Side-chain choices for an antibody against a Pantoea NIPSNAP domain protein

This site asks a binder to cover nonpolar patches that lie right beside charged side chains, on a largely helical surface. Burying the carbon is favorable, but stripping water from a charge is costly unless a polar partner takes its place. The target is a NIPSNAP domain-containing protein from Pantoea, and the binder is an antibody Fv.

Target sequence: MTFRLDEHLHNRMDKMKQVRIYTLKDSQSAEIYFHKHWPRHRVSLPAFDIYVNDVYLGENCQVIATVTYQEGADIQAINQKYMSSEAFMSDMKGFDMSSILRVDEITIKETLF

Starting Fv: VH: QVQLQESGPGLVKPSETLSLTCTVSGFSISGYWWHWVRQAPGKGLEWLGVINTARWRDYNTPFTSRLTISVDTSKNQFSLKLSSVTAADTAVYYCARDDSDALDHWGQGTLVTVSS VL: EIVLTQSPDFQSVTPKEKVTITCRASQSVLDFLHWYQQKPDQSPKLLIKHASTLESGIPSRFSGSGSGTDFTLTINSLEAEDAATYYCQQDFRLPDTFGQGTKLEIK

A model of the two together, with the target as the first chain:
Amino acid sequence: MTFRLDEHLHNRMDKMKQVRIYTLKDSQSAEIYFHKHWPRHRVSLPAFDIYVNDVYLGENCQVIATVTYQEGADIQAINQKYMSSEAFMSDMKGFDMSSILRVDEITIKETLF
Amino acid sequence: QVQLQESGPGLVKPSETLSLTCTVSGFSISGYWWHWVRQAPGKGLEWLGVINTARWRDYNTPFTSRLTISVDTSKNQFSLKLSSVTAADTAVYYCARDDSDALDHWGQGTLVTVSS
Amino acid sequence: EIVLTQSPDFQSVTPKEKVTITCRASQSVLDFLHWYQQKPDQSPKLLIKHASTLESGIPSRFSGSGSGTDFTLTINSLEAEDAATYYCQQDFRLPDTFGQGTKLEIK
């Protein structure tokens, strides 16, 4: 007999979640990054075991993404591998990288809902 | 010197699947975005969808249930399949390259007629 | 979806005259608005990208302006070879969309 509850709890405890906040130099850059480039990231990132949950355009020149990694993931190493890849170069083609002033990465300790 | 060439049957029966291939020559298909656009006789341009070699794809809303765009990097080709066609799908079909700025190279187009 | 509305639908013009074609977007597309020329029985050809950047090999009599929702294509001294249908296109928000076209004829 298979216990579905046990599998559900295992999967929730095995995942790591992160909020990423990209602060752009101006609202135009934030809109470009949000509308042009995040659809590309969403498709490319699964090949690196990075899964995009949601992407938001914030009021203060910010693009906010929530992402999920596998349990025990070396988040820094995975993102470095992506950023050195041909997929990253393709995803960011046409975007002025100097427009990204800061990236805040917040690994989620606990989810309430 | 980038060249795009559409190929496939010029006549397709109603309810069947329209299938086209765009062959890219003089350039690798990697690193670009590849579009399908059509034009019914005497009408304007209609965007169908896009793909890249990372298999990112998006389709225009009316076509999401009928359209499949695919890429074959080993043949330097990308393809279109449109299922359940009707006379309204009669058009010239163009493939085009997107260099991240605009559609800078177009194929010459191929007329596909949907008729019994 | 962003609707692009061109004006006029059709215009008959004399060589050497200045021609202006407009494109209005239903929502802002910033400068992600491109112009194409399609001569009879030919494929579309890119003229102007990002509202105002002339594509390599396109004559300097063509120019584009605008941002946001209101855009203009200008032909400063029309030549007979410019008889064609002109389309605007936006690729800022998915899905990509084209305007309905403006057909120019030479008198």
């Amino acid at each position: 007999m298979t216990f579905r509850l046990d599998e559900h709890l295992h999967n929730r405890m095995d995942k790591m979640k992160q909020v990423r906040i990209y602060t752009l130099k101006d609202s135009q850059s934030a809109e470009i990054y949000f509308h042009k480039h995040w659809p590309r990231h969403r498709v490319s990132l699964p090949a690196f075991d990075i899964y995009v949950n949601d992407v938001y355009l914030g009021e203060n020149c910010q693009v906010i993404a929530t992402v999920t990694y596998q349990e025990g993931a070396d988040i820094q190493a995975i993102n470095q591998k992506y950023m050195s890849s041909e997929a990253f170069m393709s995803d960011m083609k046409g975007f002025d990288m100097s427009s990204i002033l800061r990236v805040d990465e917040i690994t989620i300790k606990e989810t309430l809902f | 010197q980038v060249q795009l060439q559409e190929s496939g049957p010029g006549l397709v029966k109603p309810s069947e699947t329209l299938s086209l291939t765009c062959t890219v020559s003089g350039f690798s298909i990697s690193g670009y975005w590849w579009h399908w656009v059509r034009q019914a006789p005497g009408k304007g341009l209609e965007w169908l969808g896009v793909i890249n070699t990372a298999r990112w794809r998006d389709y225009n809303t009316p076509f999401t249930s009928r359209l499949t765009i695919s890429v074959d990097t080993s043949k330097n080709q990308f393809s279109l399949k449109l299922s359940s066609v009707t006379a309204a799908d009669t058009a010239v079909y163009y493939c085009a390259r997107d260099d991240s700025d605009a559609l800078d190279h177009w194929g010459q187009g191929t007329l596909v007629t949907v008729s019994s | 979806e962003i609707v692009l509305t061109q004006s006029p639908d059709f215009q008959s013009v004399t060589p050497k005259e200045k021609v202006t074609i407009t494109c209005r977007a239903s929502q802002s597309v910033l400068d992600f608005l491109h112009w194409y020329q399609q001569k009879p029985d030919q494929s579309p050809k890119l003229l102007i990208k990002h509202a105002s950047t002339l594509e390599s090999g396109i004559p300097s009599r063509f120019s584009g302006s605008g941002s946001g929702t209101d855009f203009t294509l200008t032909i400063n001294s029309l030549e007979a070879e410019d008889a064609a249908t002109y389309y605007c296109q936006q690729d800022f928000r998915l899905p990509d969309t084209f305007g309905q076209g403006t057909k120019l004829e030479i008198k």

All structures and binding effects here are computed, and it would take experiments to confirm them. Binder residues carry H: for the heavy chain or L: for the light, target residues have no prefix, and numbering is sequential along each chain.

In the starting model, the light chain lies along the helix from Q28 to K36, where L:D91 makes a salt bridge to K36. The heavy chain meets R40, V43 and the loop residue K93. Each variant is built on and compared with the baseline, the best design up to that point.

L:F92V, in CDR-L3, is predicted to bind far more weakly. The phenylalanine lies against E31, I32, H35 and K36, whereas the valine variant cannot be placed reliably. A short side chain branched at its beta carbon may be unable to span this patch.

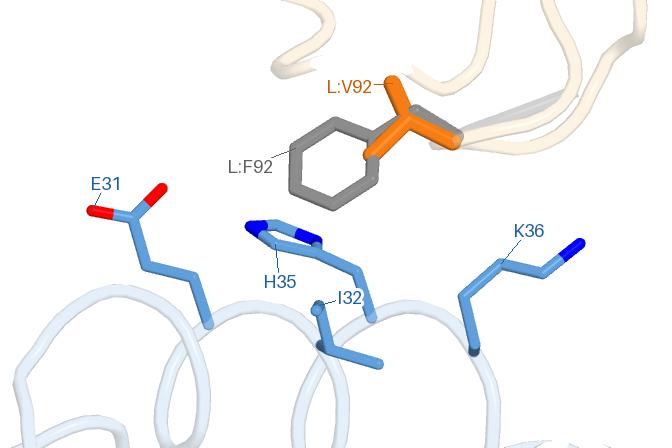
L:F92V overlaid on the earlier pose near E31, I32, H35 and K36, with the old side chain gray, the new one orange and target residues blue. The close-ups each come from a single predicted structure, whose polar contacts are dashed; a bond that most other predictions lack is treated as absent in the text.

Next door, L:R93S underperforms in silico. The arginine rests against the target histidine H35, and serine is probably too short to do so, although the variant's pose is too uncertain to tell. Arginine stays.

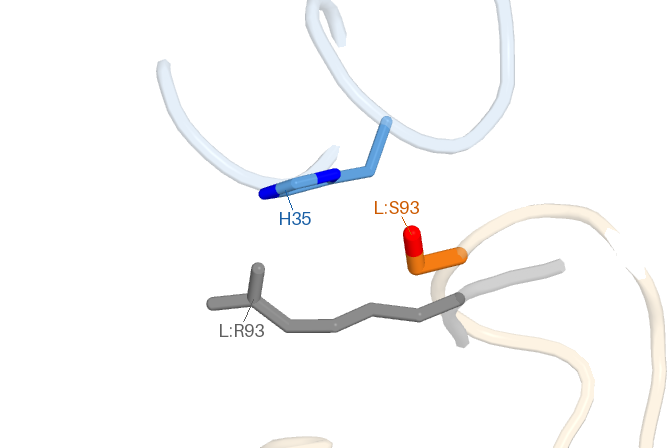
L:R93S beside the target's H35.

With L:L30K in CDR-L1, predicted affinity is lower. The leucine covers Q28 and I32, while the lysine variant has no dependable pose. A charge may be poorly tolerated beside the isoleucine, and the starting design remains the baseline.

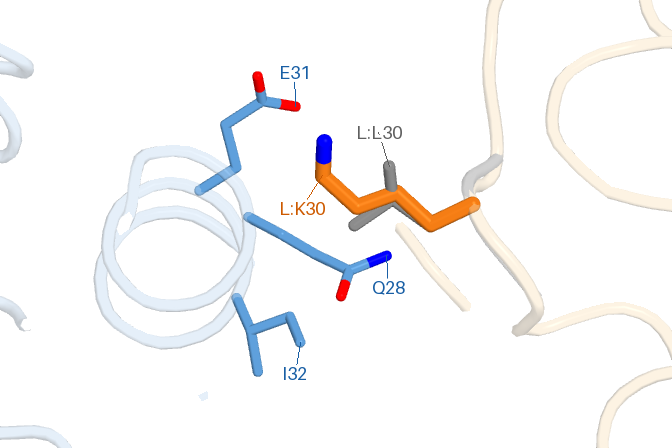
L:L30K laid onto the earlier pose, with Q28, E31 and I32.

H:W56F, in CDR-H2, is predicted to bind more tightly. Tryptophan touches V43, but phenylalanine reaches P39 and R40 as well, and neighboring H:R55 picks up A47. The smaller ring seems to settle more closely against the helix, and it enters the baseline.

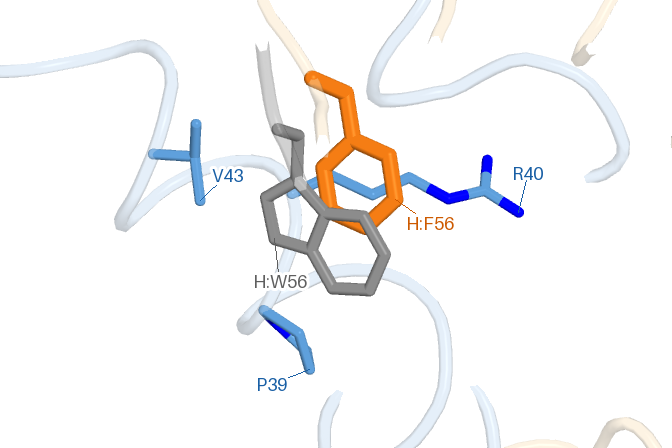
H:W56F with P39, R40 and V43.

L:F92K is far inferior by the score and is set aside. The ring's contacts with E31, I32, H35 and K36 give way to an uncertain pose. Lysine has ample length, so the likelier trouble is a flexible, positively charged side chain next to I32 and K36.

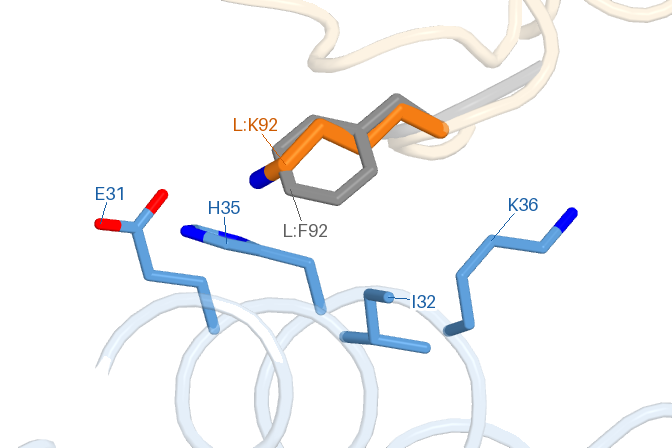
L:F92K superposed on the earlier pose, with E31, I32, H35 and K36.

At the same position, L:F92L outperforms the baseline in silico and is carried forward. Leucine keeps I32, H35 and K36, while contact with E31 passes to L:L30. An aromatic ring is evidently dispensable here, provided the side chain is nonpolar and reaches farther than valine.

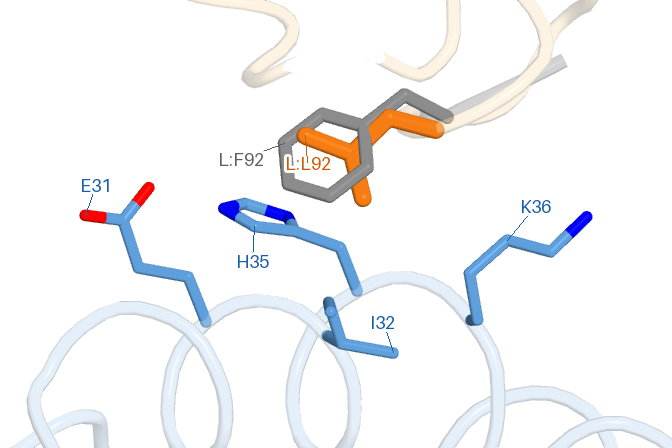
L:F92L among E31, I32, H35 and K36.

L:F32Y, in CDR-L1, leaves predicted affinity about the same. Either ring sits against I32 and K36, and the added hydroxyl finds no evident partner. The baseline keeps phenylalanine.

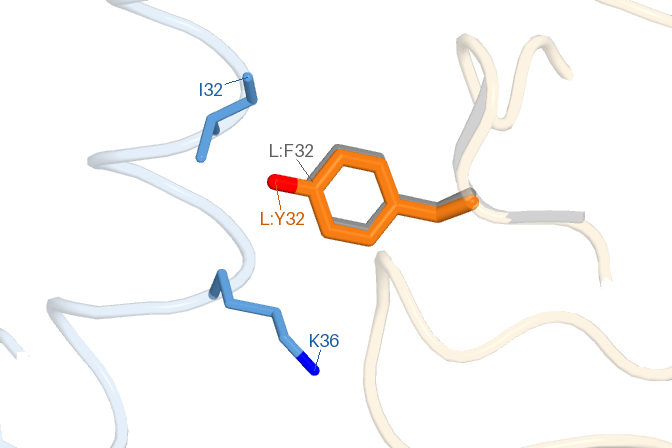
L:F32Y with I32 and K36.

H:R57A, in CDR-H2, is comparable by the score and is not adopted. Neither side chain makes a steady contact with the target. H:W33 loses its contact with K93, apparently at little cost.

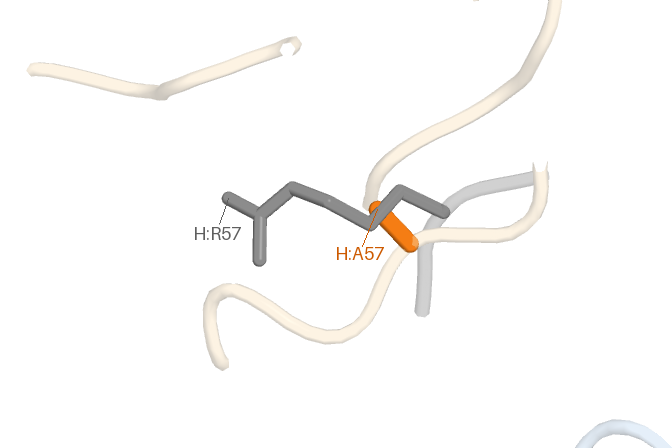
H:R57A, with no target residue near enough to draw.

For H:S100E, in CDR-H3, predicted affinity is higher. Serine touches K93 and hydrogen-bonds to its backbone; glutamate lies along K93 and G94 and forms a salt bridge with R40. These gains plausibly outweigh the loss of that hydrogen bond and of the contacts H:W33 makes with S90 and K93. Glutamate joins the baseline.

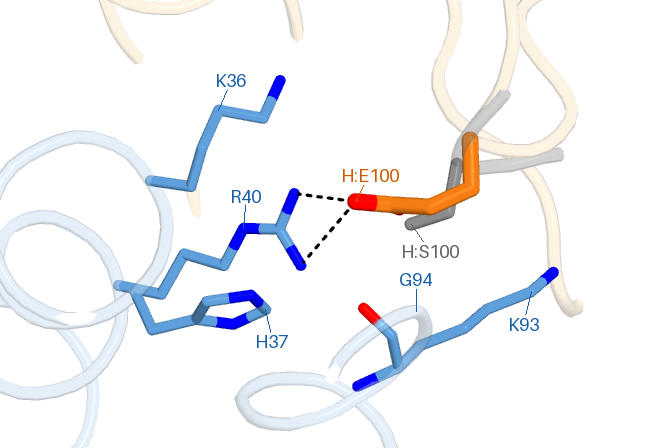
H:S100E with K36, H37, R40, K93 and G94.

H:D58L, in CDR-H2, is predicted to bind more weakly, so aspartate stays. Neither residue steadily touches the target, though H:E100 loses contact with G94. The contacts do little to explain this result.

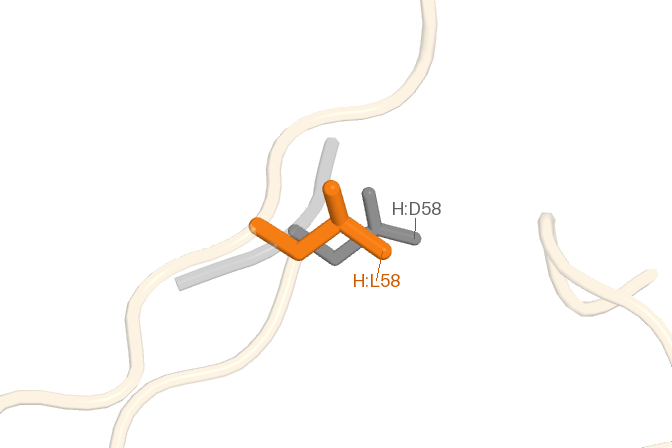
H:D58L, with no target residue within drawing range.

H:N52R, also in CDR-H2, underperforms by a wide margin in silico and is dropped. Asparagine hydrogen-bonds to S90. Arginine forms a salt bridge with the target's D91 instead, but the pose shifts, separating H:E100 from G94, L:L30 from E31 and L:L92 from I32. Making room for the long side chain appears to cost more than the ion pair returns.

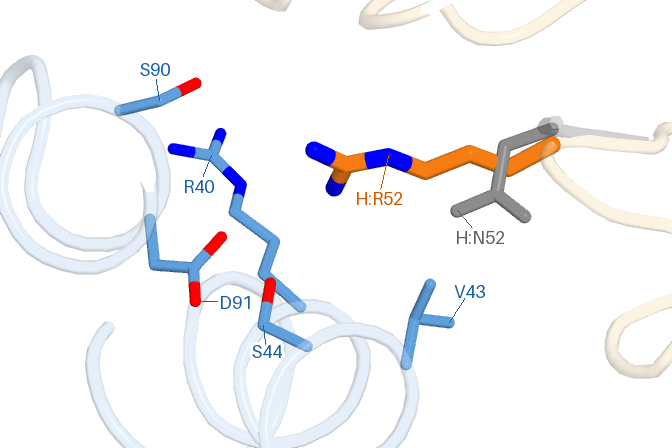
H:N52R with the old binder laid onto the new pose, near the target's R40, V43, S44, S90 and D91.

H:R55L, in the same loop, is superior by the score and becomes part of the baseline. By now the arginine only grazes V43, whereas leucine nestles against S44 and A87, and H:E100 gains a salt bridge to K36. A compact nonpolar group probably suits these small residues better than a long cation does.

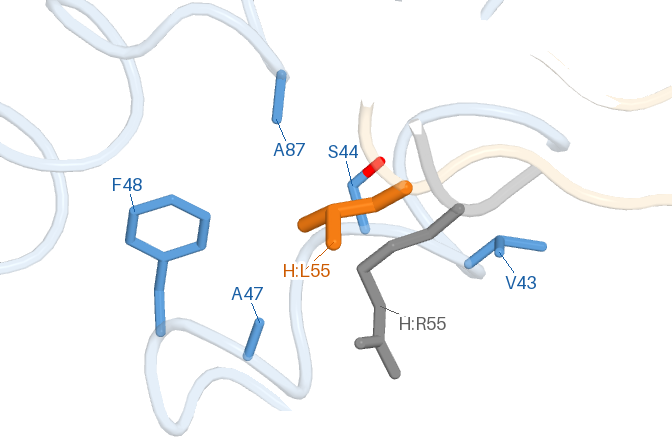
H:R55L with V43, S44, A47, F48 and A87.

On this updated baseline, H:D58L is predicted to bind far more weakly and is again rejected. Unlike the aspartate, leucine touches the target, at E86 and M89, but it does so in a different pose. Taken with the earlier result, this suggests that aspartate supports the binding geometry indirectly.

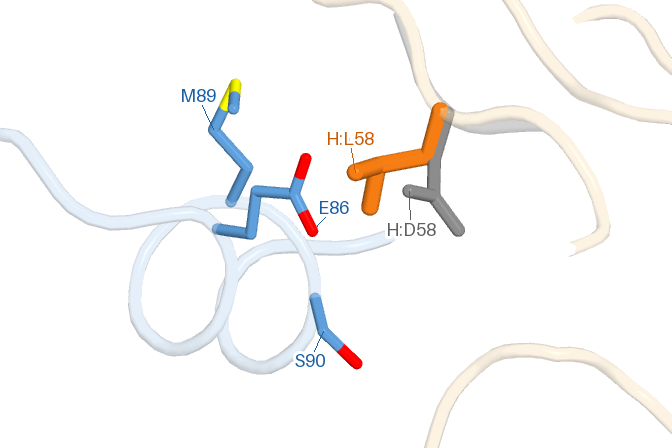
H:D58L with the old binder laid onto the new pose, near E86, M89 and S90.

The reversion H:E100S performs about equally in silico. Glutamate pairs with K36 and R40 and lies against K93 and G94, while serine merely brushes K93, so the contacts alone do not explain the tie. Perhaps desolvation offsets much of the ion pairing, and the earlier advantage fades once H:L55 is present. Glutamate is retained.

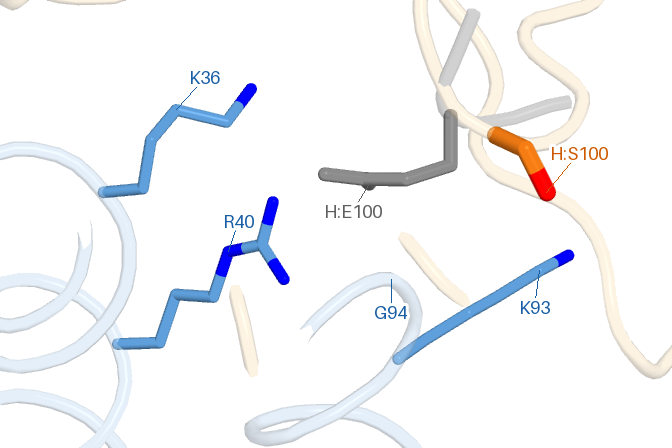
H:E100S with K36, R40, K93 and G94.

Repeated in the current background, L:F32Y is again level by the score. Both rings contact I32 and K36, so the hydroxyl seems tolerated without benefit, and phenylalanine remains.

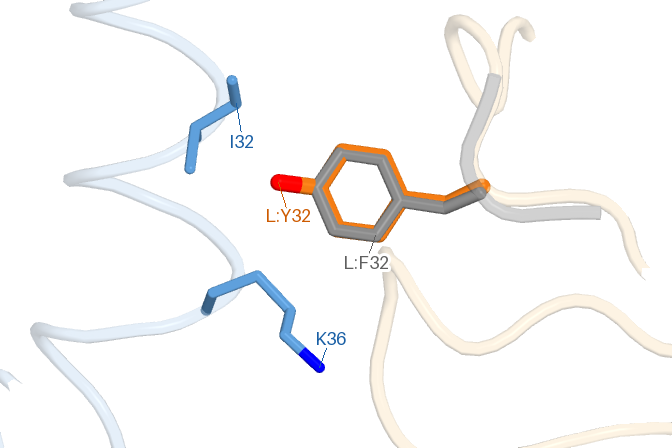
L:F32Y alongside I32 and K36.

With H:F56T, predicted affinity is much lower. Threonine still touches R40 and V43, as the ring does, but H:L55 comes away from S44 and A87, and H:E100 loses its salt bridge to K36. The phenyl ring probably helps seat the surrounding heavy-chain surface in a way that a small polar side chain cannot.

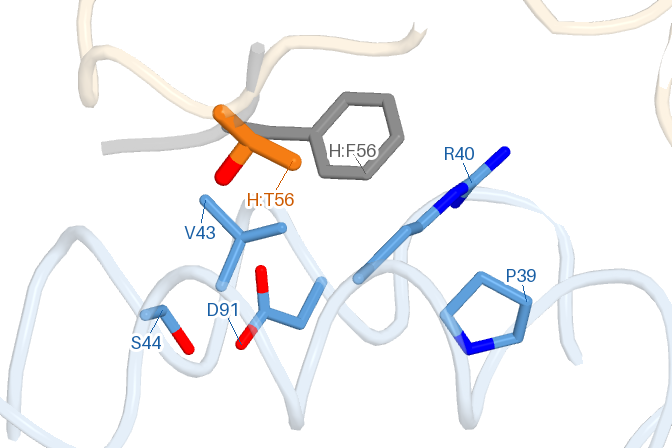
H:F56T with the target's P39, R40, V43, S44 and D91.

The best design overall is H:R55L + H:W56F + H:S100E + L:F92L. It is predicted to bind far more tightly than the start, and its interface is modelled with confidence.

Final Fv: VH: QVQLQESGPGLVKPSETLSLTCTVSGFSISGYWWHWVRQAPGKGLEWLGVINTALFRDYNTPFTSRLTISVDTSKNQFSLKLSSVTAADTAVYYCARDDEDALDHWGQGTLVTVSS VL: EIVLTQSPDFQSVTPKEKVTITCRASQSVLDFLHWYQQKPDQSPKLLIKHASTLESGIPSRFSGSGSGTDFTLTINSLEAEDAATYYCQQDLRLPDTFGQGTKLEIK

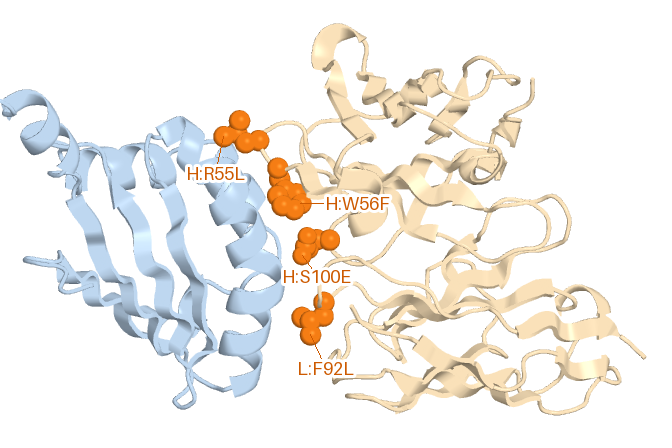
The whole final complex, with the target pale blue, the binder pale orange and the side chains that differ from the start as orange spheres.

For this target, the predictions favor nonpolar side chains sized to fit the helices, with polar partners for the nearby charges. On the light chain, that means leucine at L:92 and L:30 around I32, either phenylalanine or tyrosine at L:32, and arginine at L:93 against H35. On the heavy chain, it means phenylalanine at H:56 over R40 and V43, leucine at H:55 against S44 and A87, and keeping H:N52 and H:D58. Glutamate at H:100 complements K36 and R40, though serine does about as well in the final background. H:G31, H:W33 and L:D91 also hold the modelled interface, but no variant tests them.

The predictions disfavor lysine at L:30 or L:92, valine at L:92, serine at L:93 and threonine at H:56. More bulk is no guarantee either, since the largest residues tried at H:56 and L:92 are not the preferred ones. They also argue against arginine at H:52 and leucine at H:58, where a new local contact can come at the expense of the overall pose.